User: The target is the KH-like domain of the GTPase Der from Haemophilus influenzae.

Target sequence: QKMTTSLLTRILQMATDEHQPPMIGGRRIKLKYAHPGGYNPPIIVVHGNQMDKLPDSYKRYLSNYYRKSLKIIGSPIRLLFQEGS

Starting antibody Fv, numbered sequentially along each chain: VH: EVQLLESGGGLVQPGGSLRLSCAASGFTISSYYMSWVRQAPGKGLEWVSSITRLIPMTYYADSVKGRFTISRDNSKNTLYLQMNSLRAEDTAVYYCARGGKPRSYDQRALPVWGQGTTVTVSS VL: QAVLTQPASLSASPGASASLTCTLRSGISVRNYTIYWYQQKPGSPPQYLLRYESDSNKQQGSGVPSRFSGSKDASANAGILLISGLQSEDEADYYCMIAEVVGNVFGGGTKLTVL

This is the structural model for those sequences.
Amino acid sequence: QKMTTSLLTRILQMATDEHQPPMIGGRRIKLKYAHPGGYNPPIIVVHGNQMDKLPDSYKRYLSNYYRKSLKIIGSPIRLLFQEGS
Amino acid sequence: EVQLLESGGGLVQPGGSLRLSCAASGFTISSYYMSWVRQAPGKGLEWVSSITRLIPMTYYADSVKGRFTISRDNSKNTLYLQMNSLRAEDTAVYYCARGGKPRSYDQRALPVWGQGTTVTVSS
Amino acid sequence: QAVLTQPASLSASPGASASLTCTLRSGISVRNYTIYWYQQKPGSPPQYLLRYESDSNKQQGSGVPSRFSGSKDASANAGILLISGLQSEDEADYYCMIAEVVGNVFGGGTKLTVL
């Protein structure tokens, strides 16, 4: 199945609705949208604020969420986190 | 009326198995974060396991990983906890709890609780 | 070190206030967590009272009187449950909780006695 910006952003919204991003320095990390970054392996680019502070535990949560939502079996998926819009 | 009703508790030998059920009424179980929380006699609350809504992810306390399995049957609107390789320290009242409303900041709050079902593990 | 520490017991007089603390371990900061509070009476399941993240992001549980409120003491690294105008029915065990990505963590509970 082809990954589109609209699909990946919808999945991101579902994931953040189920478990909010953490607060760092008293401010909640904001995840804005996602888009494809490549196909082989699948790469998903997530944009938001405070991306350099996102804990590894939350990154693993998102990765697992995307793998299950996209039904990716047997191949790695990579998430990249970029600051800003 | 929103309600949760646990069942399936009982007396079991160490190493045995037991399946707990939590029948939900007044809401659709797959639309909520659902949890099992236990309380050993005279002790405090201990989170055991949770299942997320819609696209389910499952999570377990380290003390039960590999032995307990949370699941749900949406057609029966019921949450389950399969408990294998039971130990004396698993003796507790087991509560089913429902998360807060979908699409609210309160999804991880546990506003709805069942009455609990008692599991006793002794030889 | 326990993740959340609560005093085992606390006593206060009817009509007074009780301040129940929930201290986070070193290495994590109360500023970064929503604190959830539960009341449990003997023989009954816990009941959700409220959550507190900040003055602009807090929630009272359904039917919970306004004399129950939450706050944080950043210098003590603690969440606070304040019960004002104490009534005999407030005698109960009180638990704090935080939500982690992979699960929830409860404090050990405080038994409040209203004398």

All structures and binding outcomes here are computed predictions, not experimental measurements.

The first trial is light-chain N32D. N32 rests against target M23 and I24 and hydrogen-bonds to the backbone of G25 and G26. What happens to binding?

Reply: It is predicted to go up, so this becomes the running best. D32 keeps the same contacts, while heavy-chain L54 gains contact with target M14 and E18. A carboxylate may accept hydrogen bonds from the glycine backbone more strongly than an amide does.

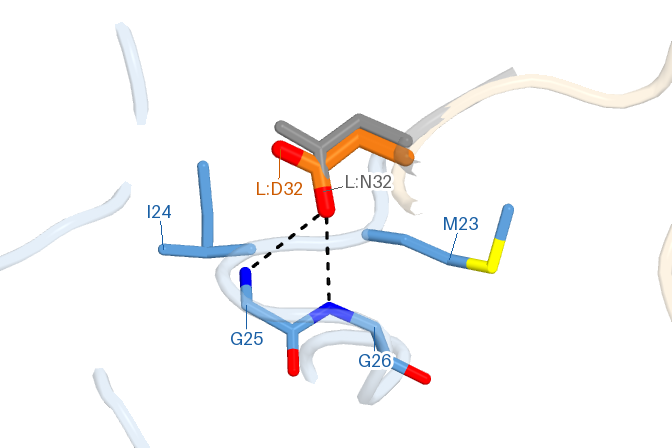
Light-chain N32D beside target M23, I24, G25 and G26, with the old side chain gray, the new one orange and target residues blue. Only one of the repeated predictions is pictured each time, with dashes for its possible hydrogen bonds; some don't hold up in repeat predictions, and the text doesn't count them.

User: Heavy-chain Y33 has no lasting contact with the target. What happens if Y33R is introduced?

Reply: Predicted binding increases, and the mutation is carried forward. R33 forms a salt bridge with target E18, which loses its hydrogen bonds to heavy-chain T52 and L54. The new charge pair probably outweighs those losses.

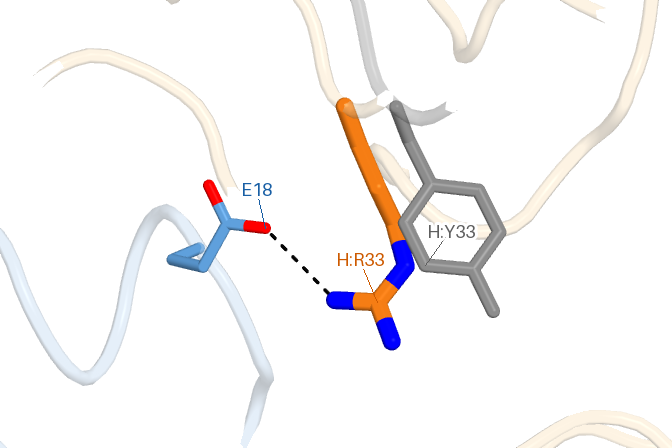
Heavy-chain Y33R with target E18.

User: Light-chain D32 holds the target loop from M23 to G26. Say whether D32K raises binding.

Reply: It doesn't; predicted binding falls sharply. K32 finds no stable contact, the binder shifts, and light-chain R31 and E53 lose their contacts with target G25 and M23, respectively. Lysine is long and cannot accept hydrogen bonds, so it likely suits this stretch of backbone poorly.

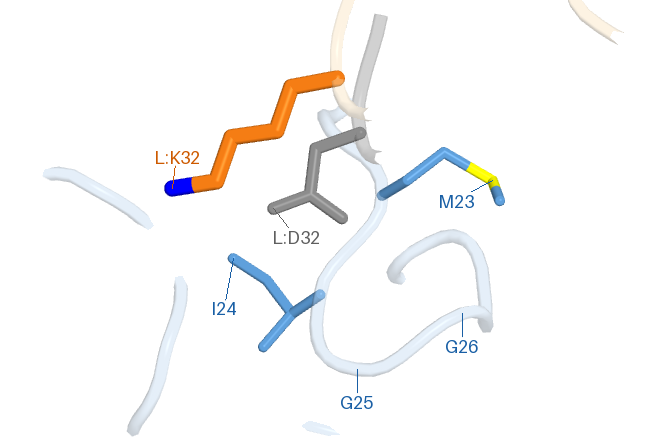
Light-chain D32K with target M23, I24, G25 and G26.

User: Light-chain R31 hydrogen-bonds to the backbone of target G25, and light-chain V101 lies against target H19 and Y61. Label R31H/V101N as gain, loss or neutral.

Reply: Neutral, by the prediction, so the running best stands. H31 only grazes target M23 and G26, N101 hydrogen-bonds to target H19, and heavy-chain M57 picks up target K68. The gains may offset the losses, or neither position may matter much.

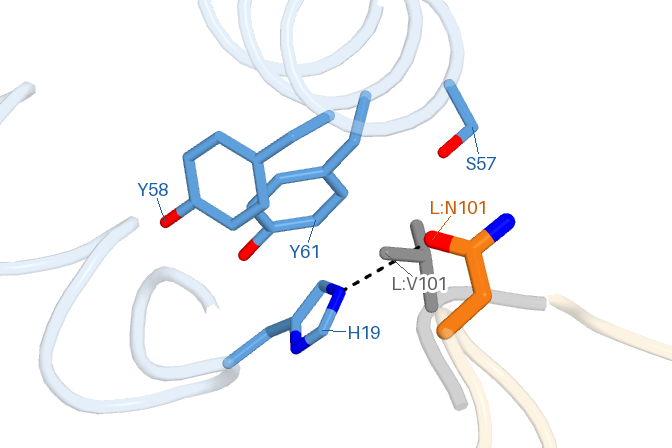
Light-chain V101N with target H19, S57, Y58 and Y61.

User: Light-chain D32S replaces the aspartate that contacts target M23 through G26. Should it be avoided?

Reply: Yes, modelled binding drops. S32 just brushes target M23, and its hydrogen bonds to the loop are gone, as is that of light-chain R31. Added heavy-chain contacts with target D17, K68 and S69 do not compensate. Serine is probably too short to span the loop as aspartate and asparagine do.

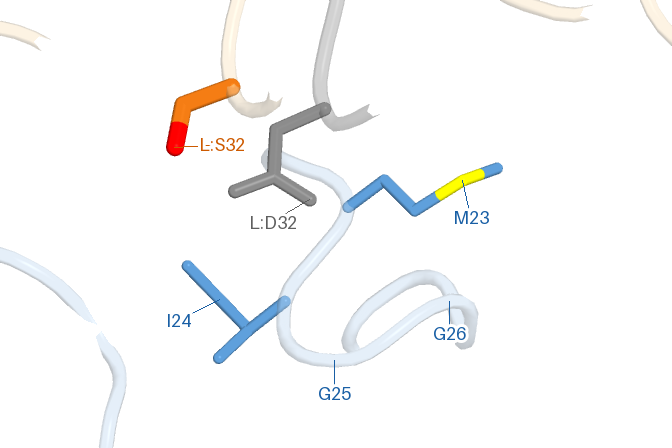
Light-chain D32S with target M23, I24, G25 and G26.

User: Light-chain Y33 and E100 only skim target M23 and H19, respectively. Tell me plainly whether Y33H/E100D helps or harms.

Reply: Neither, really, in the prediction, and the pair is not kept. Both new residues make the same faint contacts, and light-chain V101 adds one with target S57. These side chains seem too peripheral for modest changes to register.

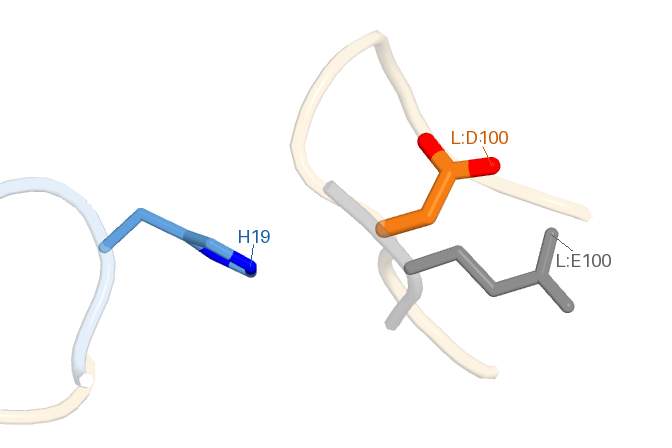
Light-chain E100D with target H19.

User: Heavy-chain R108 hydrogen-bonds to target H19. What happens to binding in the R108M variant?

Reply: It is expected to stay put, leaving the running best unchanged. M108 leans on H19 without the hydrogen bond, which suggests that nonpolar contact serves about as well here.

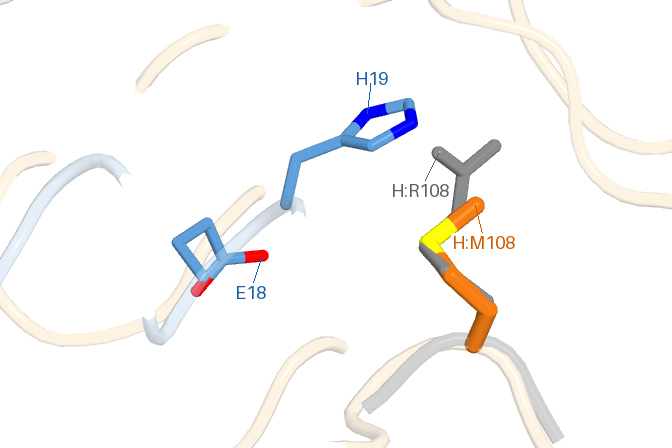
Heavy-chain R108M with target E18 and H19.

User: Light-chain V101G removes the side chain that sits against target H19 and Y61. What happens then?

Reply: Computed binding holds level, and V101 stays. G101 hardly reaches H19, and heavy-chain R53, heavy-chain R108 and light-chain R31 lose hydrogen bonds to the target. The contacts do not explain why this costs so little, but the valine appears dispensable.

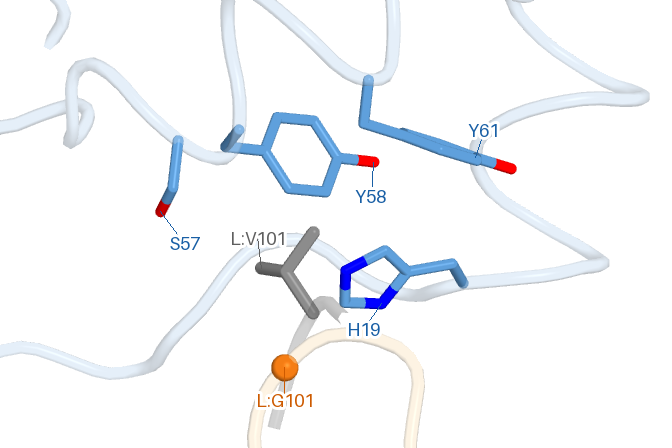
Light-chain V101G with target H19, S57, Y58 and Y61.

User: Heavy-chain R33 forms a salt bridge with target E18, and heavy-chain R53 pairs with both target D17 and E18. Say whether R33Y/R53H raises binding.

Reply: It doesn't; it greatly lowers predicted binding. Neither new residue keeps hold of the target, although heavy-chain M57 and Y105 gain contacts elsewhere. Leaving the acidic patch without its positive partners is the likely cause. R33Y undoes an earlier gain, but the share owed to R53H is not isolated.

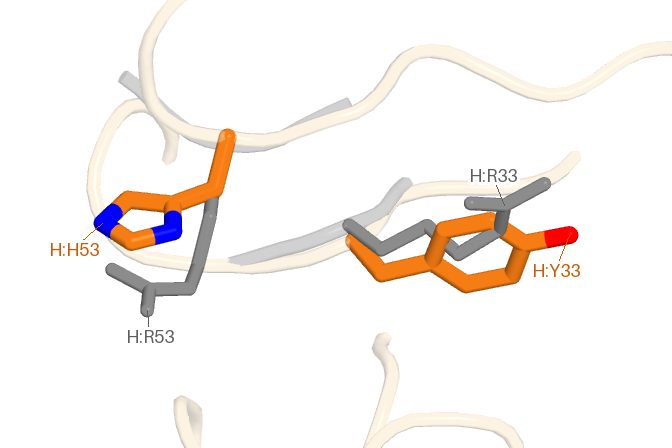
Heavy-chain R33Y/R53H, with the old binder laid onto the new pose and no target residue near enough to draw.

User: Light-chain Y33 grazes target M23, while light-chain E53 presses against M23 and forms a salt bridge with target R28. Is Y33S/E53S a gain, a loss or neutral?

Reply: A predicted loss. Neither serine engages the target steadily, and new heavy-chain contacts with target D17 and K68 do not make up for it. The missing salt bridge is a plausible cause, though this trial cannot separate the mutations.

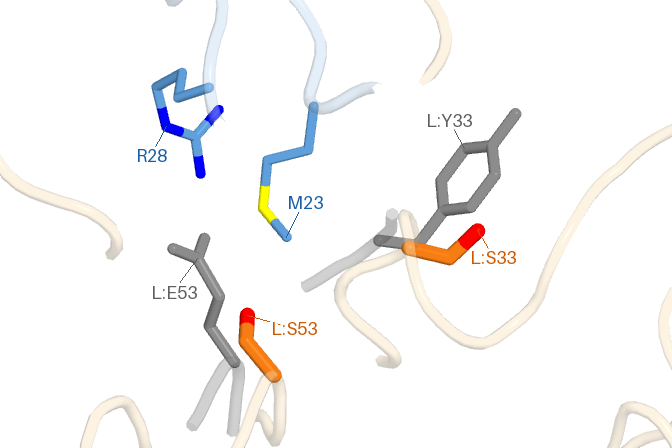
Light-chain Y33S/E53S with target M23 and R28.

User: Light-chain E53I changes only that glutamate, the partner of target M23 and R28. Should it be avoided?

Reply: Yes, binding is predicted to drop. I53 still lies against M23 but cannot pair with R28, and extra heavy-chain contacts do not rescue it. Together with the serine variant, this points to the negative charge as what E53 contributes.

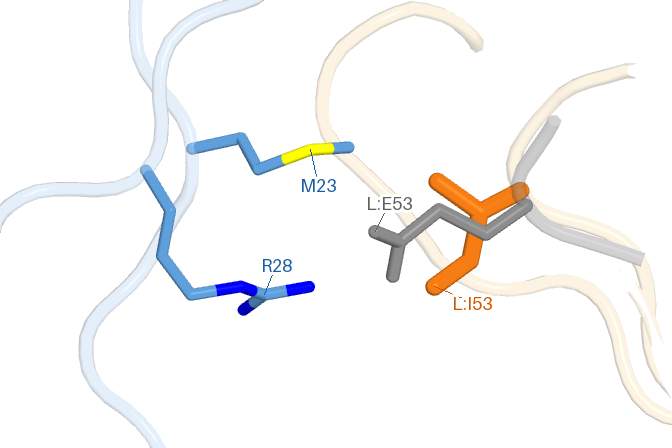
Light-chain E53I with target M23 and R28.

User: Heavy-chain R108 hydrogen-bonds to target H19, and light-chain V102 has no regular partner on the target. Tell me plainly whether heavy-chain R108I/light-chain V102E helps or harms.

Reply: It helps predicted binding, and both mutations join the running best. I108 lightly touches target E18 and H19, and E102 just reaches target R60. Heavy-chain Y105 and light-chain V101 gain contacts with target Q20 and S57, respectively, while heavy-chain R53 loses its salt bridge to target D17. Attraction to R60 or better seating of the neighboring residues may contribute, but the contacts give no clear explanation, and neither mutation can be credited alone.

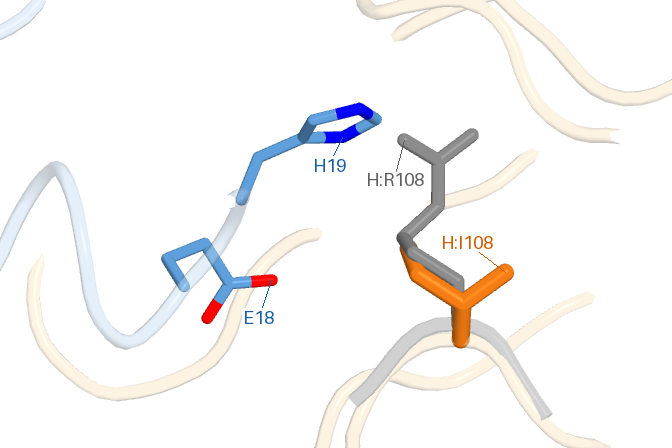
Heavy-chain R108I with target E18 and H19.

User: Heavy-chain Y105 now rests on target Q20. What happens to binding in the Y105F variant?

Reply: It likely stays put, according to the prediction, so Y105 remains. F105 touches Q20 more faintly, suggesting that the hydroxyl adds little.

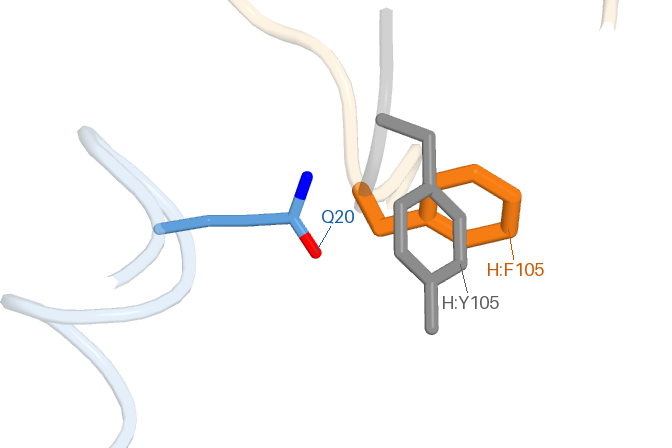
Heavy-chain Y105F with target Q20.

User: Heavy-chain R33 pairs with target E18, and heavy-chain I55 nestles against target Y65 and K68. What happens if R33Y/I55Y is introduced?

Reply: Predicted binding decreases steeply. No reliable bound arrangement emerges, so the new contacts cannot be read. R33Y removes a favorable charge, and tyrosine at position 55 may crowd the target helix, but their effects are not separated.

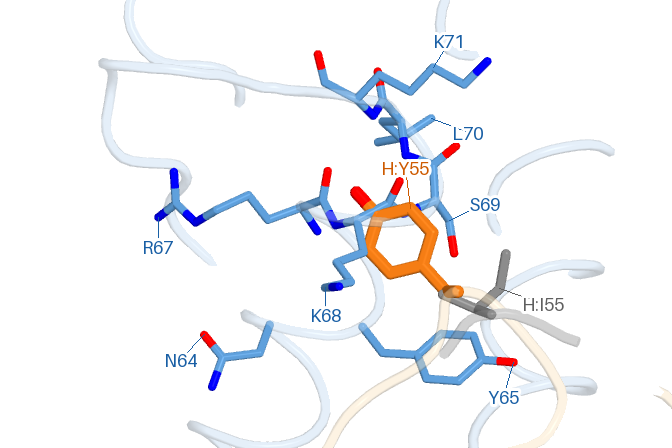
Heavy-chain I55Y, laid onto the earlier design's pose, with target N64, Y65, R67, K68, S69, L70 and K71.

User: Heavy-chain R53 holds target E18 through a salt bridge and a backbone hydrogen bond, and heavy-chain I55 contacts target Y65 and K68. Say whether R53Y/I55E raises binding.

Reply: It doesn't; modelled binding is far weaker. Y53 lies against E18 and keeps the backbone bond, but the salt bridge is lost. E55 makes a backbone hydrogen bond to E18 and retains Y65 but not K68. Heavy-chain M57 also loses target Y61, and light-chain V101 loses target H19. Removing a positive charge and adding a negative one beside an acidic patch probably both hurt, though neither is tested alone.

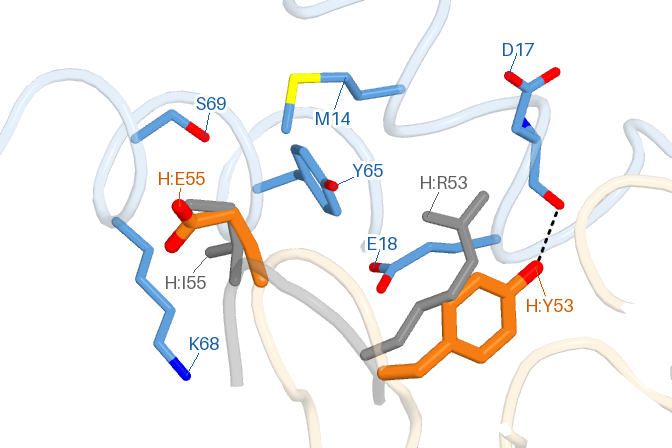
Heavy-chain R53Y/I55E with target M14, D17, E18, Y65, K68 and S69.

User: Heavy-chain M57 fits against target Y61, N64 and Y65. Label M57W as gain, loss or neutral.

Reply: Loss, and a large one in the prediction. The complex is too uncertain to assign contacts. A rigid, bulky tryptophan probably cannot fit where flexible methionine follows the helix surface.

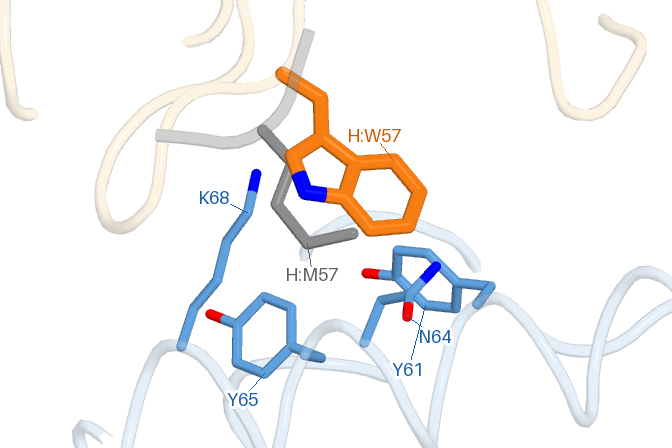
Heavy-chain M57W with target Y61, N64, Y65 and K68.

User: Which design is best overall, and what does this target want from a binder?

Reply: The best carries heavy-chain Y33R/R108I and light-chain N32D/V102E. It is predicted to bind far better than the start, with a confidently modelled interface.

Its sequence: VH: EVQLLESGGGLVQPGGSLRLSCAASGFTISSYRMSWVRQAPGKGLEWVSSITRLIPMTYYADSVKGRFTISRDNSKNTLYLQMNSLRAEDTAVYYCARGGKPRSYDQIALPVWGQGTTVTVSS VL: QAVLTQPASLSASPGASASLTCTLRSGISVRDYTIYWYQQKPGSPPQYLLRYESDSNKQQGSGVPSRFSGSKDASANAGILLISGLQSEDEADYYCMIAEVEGNVFGGGTKLTVL

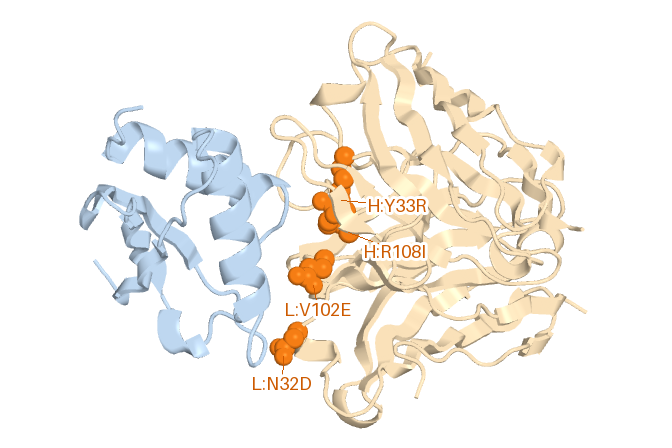
The final complex, with the target pale blue, the binder pale orange and side chains that differ from the start as orange spheres.

The predictions favor a binder that holds three areas. At target E18, they favor positive charge from arginines at heavy-chain 33 and 53, with the more direct evidence for 33. Along the target helix from Y61 to K68, they favor medium-sized hydrophobic residues, heavy-chain I55 and M57, though I55 is changed only alongside other mutations. At the target loop from M23 to R28, they favor acids: light-chain D32 for the glycine backbone and light-chain E53 for R28.

Heavy-chain I108 and light-chain E102 are favored as a pair, while light-chain 31, 100 and 101 and heavy-chain 105 tolerate the changes tried. The predictions argue against lysine or serine at light-chain 32, removing the charge at light-chain 53, stripping the arginines from around target E18, and placing tryptophan at heavy-chain 57 or, less certainly, tyrosine or glutamate at heavy-chain 55.